Interviewer: We start with a 68-residue minibinder against B9 domain-containing protein 1 from Xenopus laevis.

Target: MASGPSVFLLNVSGQIESAEFPEFDDLYCKYSFVYGHDWAPTSGIEEGISQITSKSQGGKQTLVWNFPVEITFKSTNPYGWPQIVISVYGPDVFGNDVVRGYGAVHLPFTPGRHTRTIPMFVPESSSRLQRFTSWFMGRRPEFTDPKVVAQGEGREVTRVRSQGCVTVSFNVVTKDLKKLGYNTGSSDFPSAQLMPQP

Starting design: QSLIGPAEAVPIIVFLYFYYSEEYGYSEEGRRRTRENLRQAVRTYFPELSDERVEQFLDKLFELFGNN

Folding the sequences together gives this model.
């Protein structure tokens, strides 16, 4: 058990507010967090799935979710700083849900309110993705659900095209980060790989 | 039960490969940073995997998507 002030806390609360996807409607999103080995969630929700939303509200192109996110982490160092990873889904022409974009951003490290617009990208060509998925699922028998293997049948989707964006807002509170000697007042964005400890 | 199943997690990790590669670049140091961040992602989405299996996952991912 770590003693005293060797641990700091990061509390993040906010919303996945909205999305803009010019070509798509009736979208929902899922989120999850990715973080380093020395990080642990202490409270809040580590993943979620939003309601479906539509553009028909007042003729706007903005898809509004206002879906709440709240989580608190503890850590002994800033290496591996948490990221929120968002995937957006909607119906294809057959009515099946397919992914419309992926995006990620590091949680803000400076206290206070932050708004981020996350560019959302389509998945890579299905051939390499399907080969990787098949290889991985074939080596883990518990993952050989036929639905699982059948996913990823992409066509002319390319990784380099932005499909839209998602706007998120966060309020950040930290505890004991400054006591461990880390600067929280900088306007520089943290990179978990740029704040090493010996 | 997780909301992000294995079939969904694999494409997310592949997306993260391109995301981190853009951020860190393709130098030897950039690829090392990309791999480290992907290791964290694999452990997050597949906490049951042994360290050996995590490295096999990353080796295969870099084989199929690395240095297009």
């Amino acid at each position: 058990m770590a003693s005293g002030p060797s641990v700091f806390l990061l509390n993040v609360s906010g919303q996945i507010e909205s999305a803009e996807f010019p070509e798509f409607d009736d979208l929902y999103c899922k989120y999850s967090f990715v973080y380093g080995h020395d990080w642990a969630p202490t409270s809040g929700i580590e993943e979620g799935i939003s309601q479906i939303t539509s553009k028909s509200q007042g003729g706007k192109q903005t898809l509004v979710w206002n879906f709440p996110v709240e989580i608190t982490f503890k850590s002994t160092n800033p290496y591996g700083w948490p990221q929120i990873v968002i995937s957006v889904y909607g119906p294809d022409v057959f009515g099946n849900d397919v992914v419309r974009g992926y995006g990620a951003v590091h949680l803000p490290f400076t206290p206070g309110r932050h708004t981020r617009t996350i560019p959302m990208f389509v998945p890579e060509s299905s051939s390499r993705l399907q080969r990787f998925t098949s290889w991985f699922m074939g080596r883990r028998p518990e993952f050989t659900d036929p639905k699982v293997v059948a996913q990823g049948e992409g066509r002319e989707v390319t990784r380099v095209r932005s499909q839209g964006c998602v706007t998120v807002s966060f309020n950040v509170v930290t505890k004991d980060l400054k006591k461990l000697g880390y600067n929280t007042g900088s306007s520089d964005f943290p990179s978990a790989q740029l704040m090493p400890q010996p | 039960q997780s909301l992000i199943g294995p079939a969904e997690a694999v494409p997310i990790i592949v997306f993260l490969y391109f995301y981190y590669s853009e951020e860190y670049g393709y130098s030897e140091e950039g690829r090392r940073r990309t791999r480290e961040n992907l290791r964290q992602a694999v452990r997050t989405y597949f906490p049951e995997l042994s360290d050996e299996r995590v490295e096999q996952f990353l080796d295969k991912l870099f084989e199929l998507f690395g240095n297009n």

How does the binder sit?

Designer: Its three helices meet a target sheet and a neighboring helix. The opening loop runs along target E47 to I49. Helix 1 lays I12 and F15 against target Y102, helix 2 covers target S32 and V34, and helix 3 gathers around target F132. These structures are computed, and every effect on binding is a prediction rather than a measurement.

Interviewer: What does the binder mutation I12F do?

Designer: Predicted binding is far weaker. I12, in helix 1, rests on target Y102, but with phenylalanine the binder cannot be placed reliably. The rigid ring may be too bulky for the space isoleucine fills.

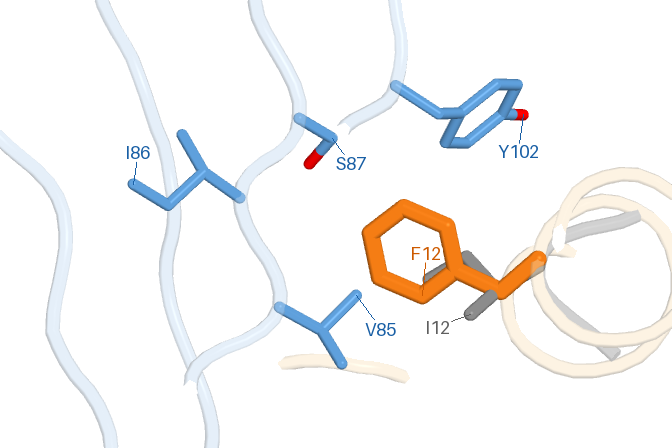
I12F, with the old side chain gray, the new one orange, and target V85, I86, S87 and Y102 blue. These views use one predicted model apiece and draw its polar contacts as dashes; a bond that most other predictions lack is treated as absent in the text.

Interviewer: And P11W, next door?

Designer: It is slightly disfavored by the calculation. Tryptophan keeps proline's contact with target L129 and adds a hydrogen bond to target T133, so the contacts don't explain the decline.

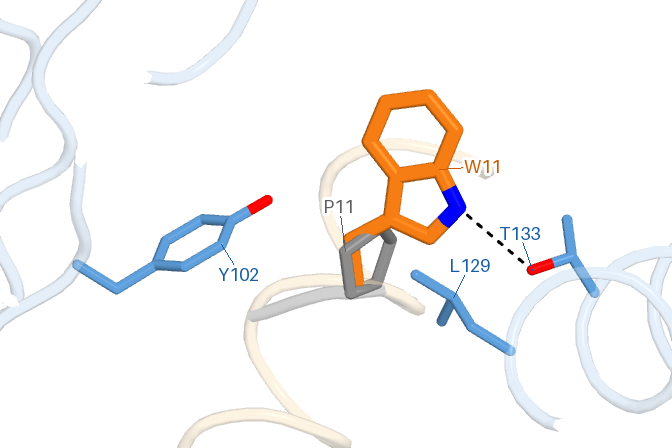
P11W beside target Y102, L129 and T133.

Interviewer: What about Y45F in helix 2?

Designer: Predicted binding is about the same. The ring still touches target S32 but loses its hydrogen bond there and its contact with target V34, suggesting that the hydroxyl contributes little. Tyrosine stays.

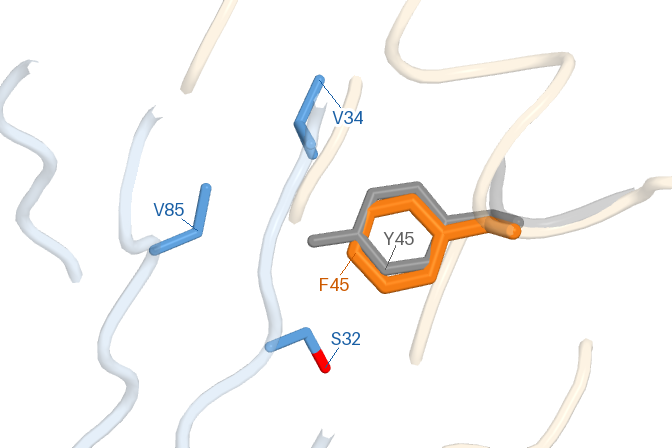
Y45F with target S32, V34 and V85.

Interviewer: How does S2Y fare in the opening loop?

Designer: That design is predicted to bind worse. Serine hydrogen-bonds to target E47, whereas tyrosine makes only a backbone bond to it. Binder Q1 gains contacts nearby, while binder P11 leaves target L129. A short hydroxyl side chain may fit this acidic neighbor better.

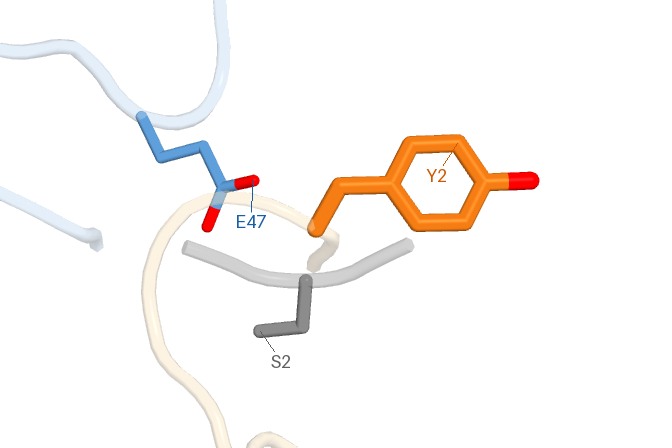
S2Y next to target E47.

Interviewer: What happens with Q40N in helix 2?

Designer: Predicted binding is stronger, and this design becomes the parent sequence, the base for further mutations. Both amides lie against target Y35 and G36. Asparagine is one methylene shorter and might fit that loop more neatly, though the unchanged contacts offer no clear explanation.

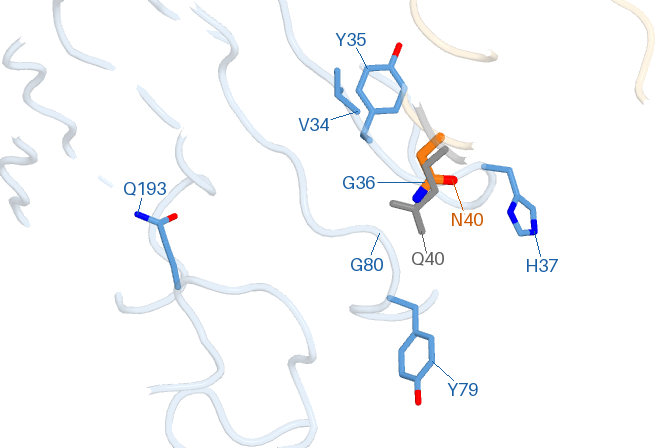
Q40N near target V34, Y35, G36 and H37.

Interviewer: Suppose I4N, E8W and F15I come together?

Designer: The design is predicted to bind far worse than the parent sequence, and no dependable arrangement emerges. Previously, loop residue I4 only grazes the target. In helix 1, E8 forms a salt bridge with target K30 and a hydrogen bond with Y89, while F15 covers target Y102, G103 and F121. Losing the charge or the ring could be costly, but the three effects cannot be separated.

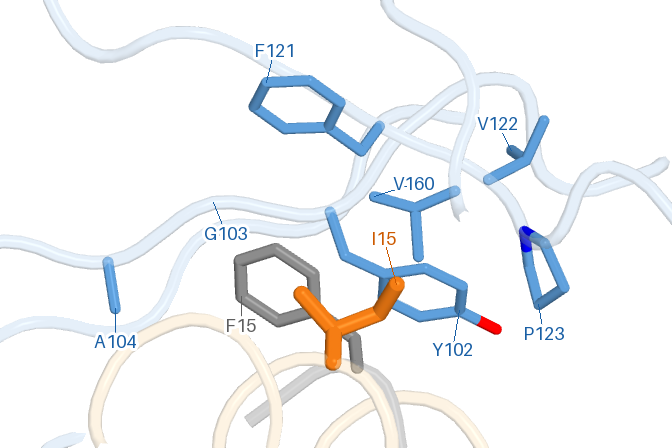
F15I among target Y102, G103, A104 and F121.

Interviewer: How does Y45F behave with N40 in place?

Designer: Predicted binding is again essentially unchanged, and the mutation is not kept. The hydrogen bond to target S32 and the packing against V34 go, while the ring stays against S32.

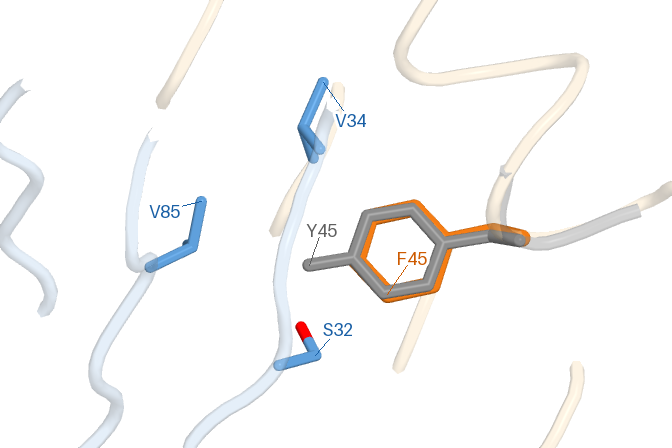
Y45F alongside target S32, V34 and V85.

Interviewer: And removing that side chain with Y45G?

Designer: The calculation has no real preference, so the parent sequence stands. Glycine makes no lasting contact where tyrosine meets target S32 and V34. The ring appears dispensable, although new contacts, such as binder A7 against target V148 and V149, may compensate.

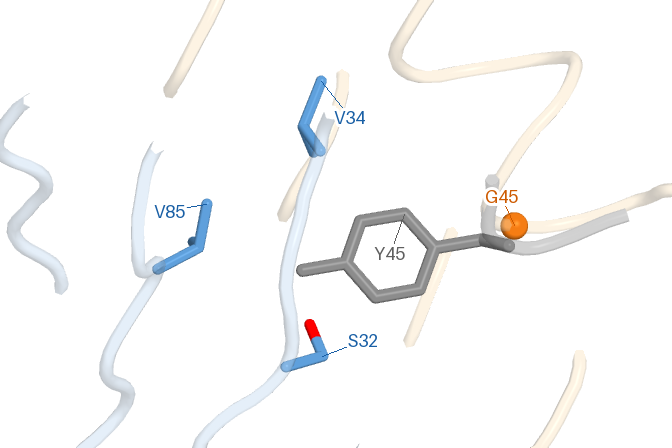
Y45G with target S32, V34 and V85.

Interviewer: What about combining L3A, Y45F and Q56R?

Designer: Together they are disfavored by the calculation. Alanine retains leucine's backbone bonds to target K30 and E47 and its packing along that strand. F45 still touches target S32 and V34, without the hydrogen bond. In helix 3, Q56 hydrogen-bonds to target R139, whereas R56 puts a like charge beside it. Repulsion is plausible, and Y45F alone is neutral, but L3A could also matter. Binder S2 and E8 lose hydrogen bonds too.

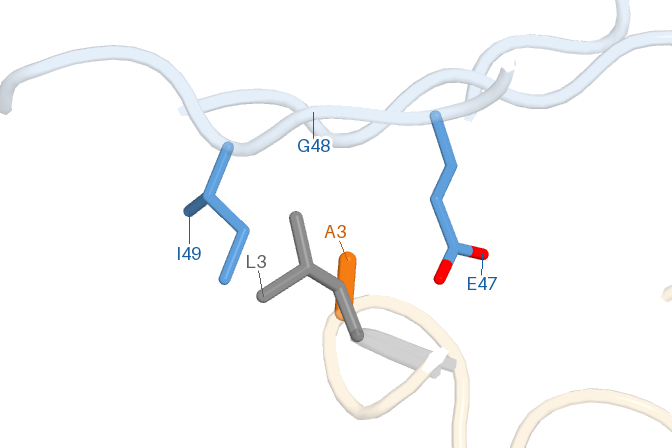
L3A beside target E47, G48 and I49.

Interviewer: What does T44I do in helix 2?

Designer: This design is predicted to bind better and becomes the parent sequence, carrying N40 along. Threonine touches target V34, while isoleucine leans on target Y35, where a larger nonpolar side chain may pack more comfortably. Binder E36 also gains contact with target Y79, and binder L64 with target R131.

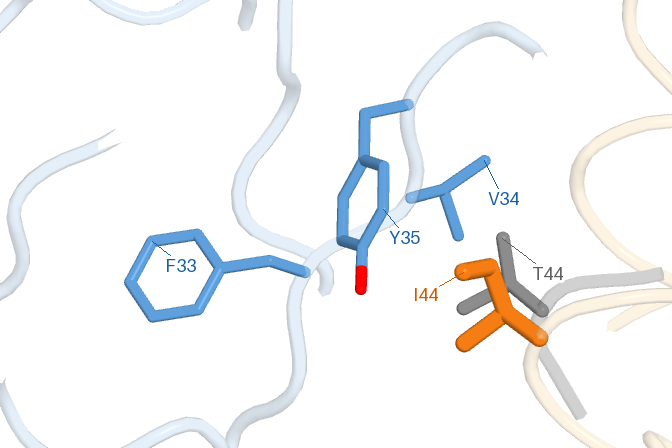
T44I near target F33, V34 and Y35.

Interviewer: And F18Q, Y20R and I44H together?

Designer: The calculation favors them, and all three enter the parent sequence. In helix 1, Q18 preserves phenylalanine's contact with target V160 and adds a hydrogen bond to target E124. R20 keeps tyrosine's hydrogen bond to target Q83, without the packing. H44 trades target Y35 for S32, V34 and E47, hydrogen-bonding to E47 and the backbone of F33. Supplying partners for these polar groups probably helps, but no single mutation can take the credit.

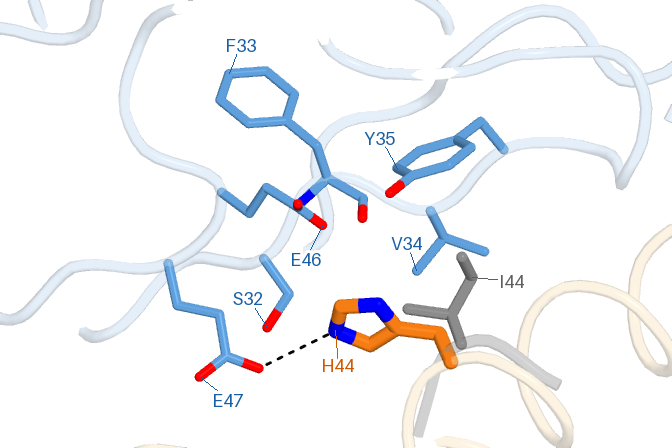
I44H among target S32, F33, V34, Y35 and E47.

Interviewer: What follows from R20F?

Designer: Predicted binding is far weaker, so arginine stays. Phenylalanine touches target Q83 but cannot make the hydrogen bond that both arginine and tyrosine provide. That suggests a need for a polar group here. Other losses may contribute, including binder F15's contact with target F121.

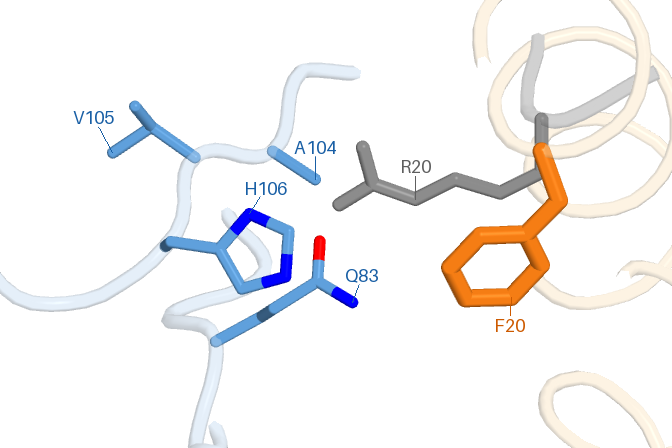
R20F with target Q83, A104, V105 and H106.

Interviewer: How about its neighbor, Y19V?

Designer: The design is predicted to bind worse. Tyrosine reaches target F121, while valine holds no consistent contact. It is probably too short to replace that aromatic pairing, and its branched shape is generally less suited to a helix.

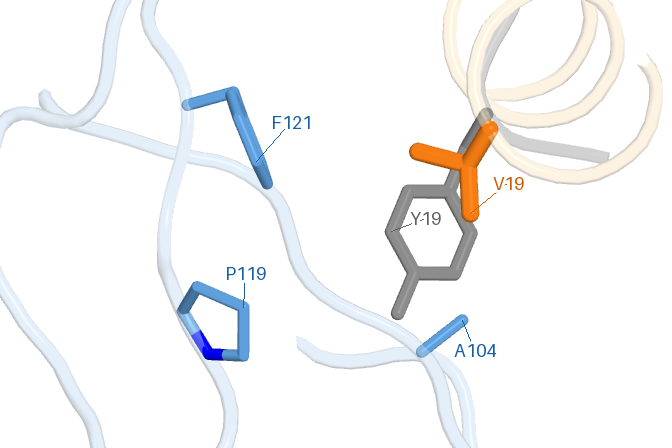
Y19V near target A104, P119 and F121.

Interviewer: And F57M in helix 3?

Designer: Predicted binding hardly moves, and phenylalanine is retained. Both side chains meet target F132 and F136, and methionine also reaches W135. A flexible hydrophobic chain seems able to stand in for a ring on this aromatic patch.

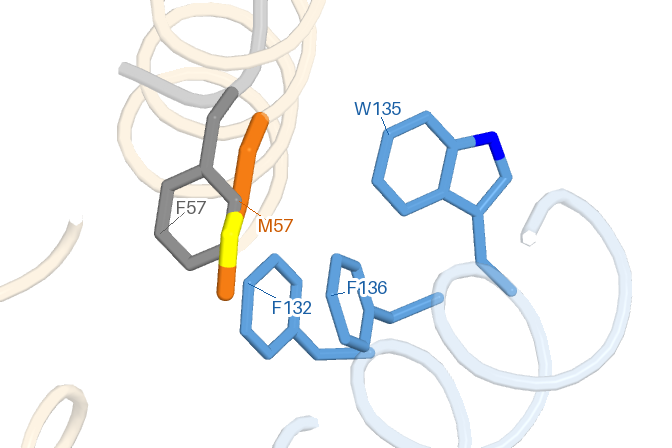
F57M beside target F132, W135 and F136.

Interviewer: Which design comes out best overall?

Designer: The one carrying F18Q, Y20R, Q40N and T44H, with position 44 having passed through isoleucine. It is predicted to bind far better than the start, and its modeled interface is confident.

Final design: QSLIGPAEAVPIIVFLYQYRSEEYGYSEEGRRRTRENLRNAVRHYFPELSDERVEQFLDKLFELFGNN

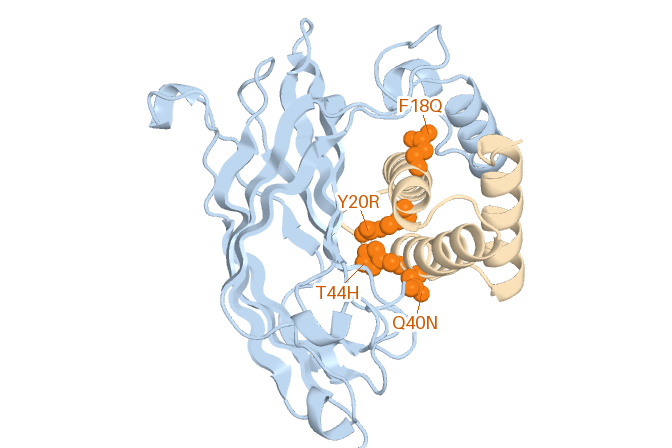
The whole final complex, with the target pale blue, the binder pale orange, and side chains that differ from the start as orange spheres.

Interviewer: So what does this target want from a binder?

Designer: The predictions favor hydrophobic packing bordered by well-matched polar groups. Binder I12, F15 and Y19 cover the sheet around target Y102 and F121, while binder V10, V14, F57, L61 and F65 surround target F132. Position 57 accepts methionine, and position 45 tolerates even glycine.

Among the polar positions, they favor serine at 2, asparagine at 40, and a hydrogen-bonding side chain at 20 for target Q83. Binder Q18 and H44 pair with target E124 and E47, though they are supported only as a set with R20. Binder E8 complements target K30, but is never changed alone.

The predictions argue against bulky rings at 2 and 12 and, mildly, at 11, against a short side chain at 19, and against a purely nonpolar ring at 20. More tentatively, they discourage a positive charge at 56, facing target R139.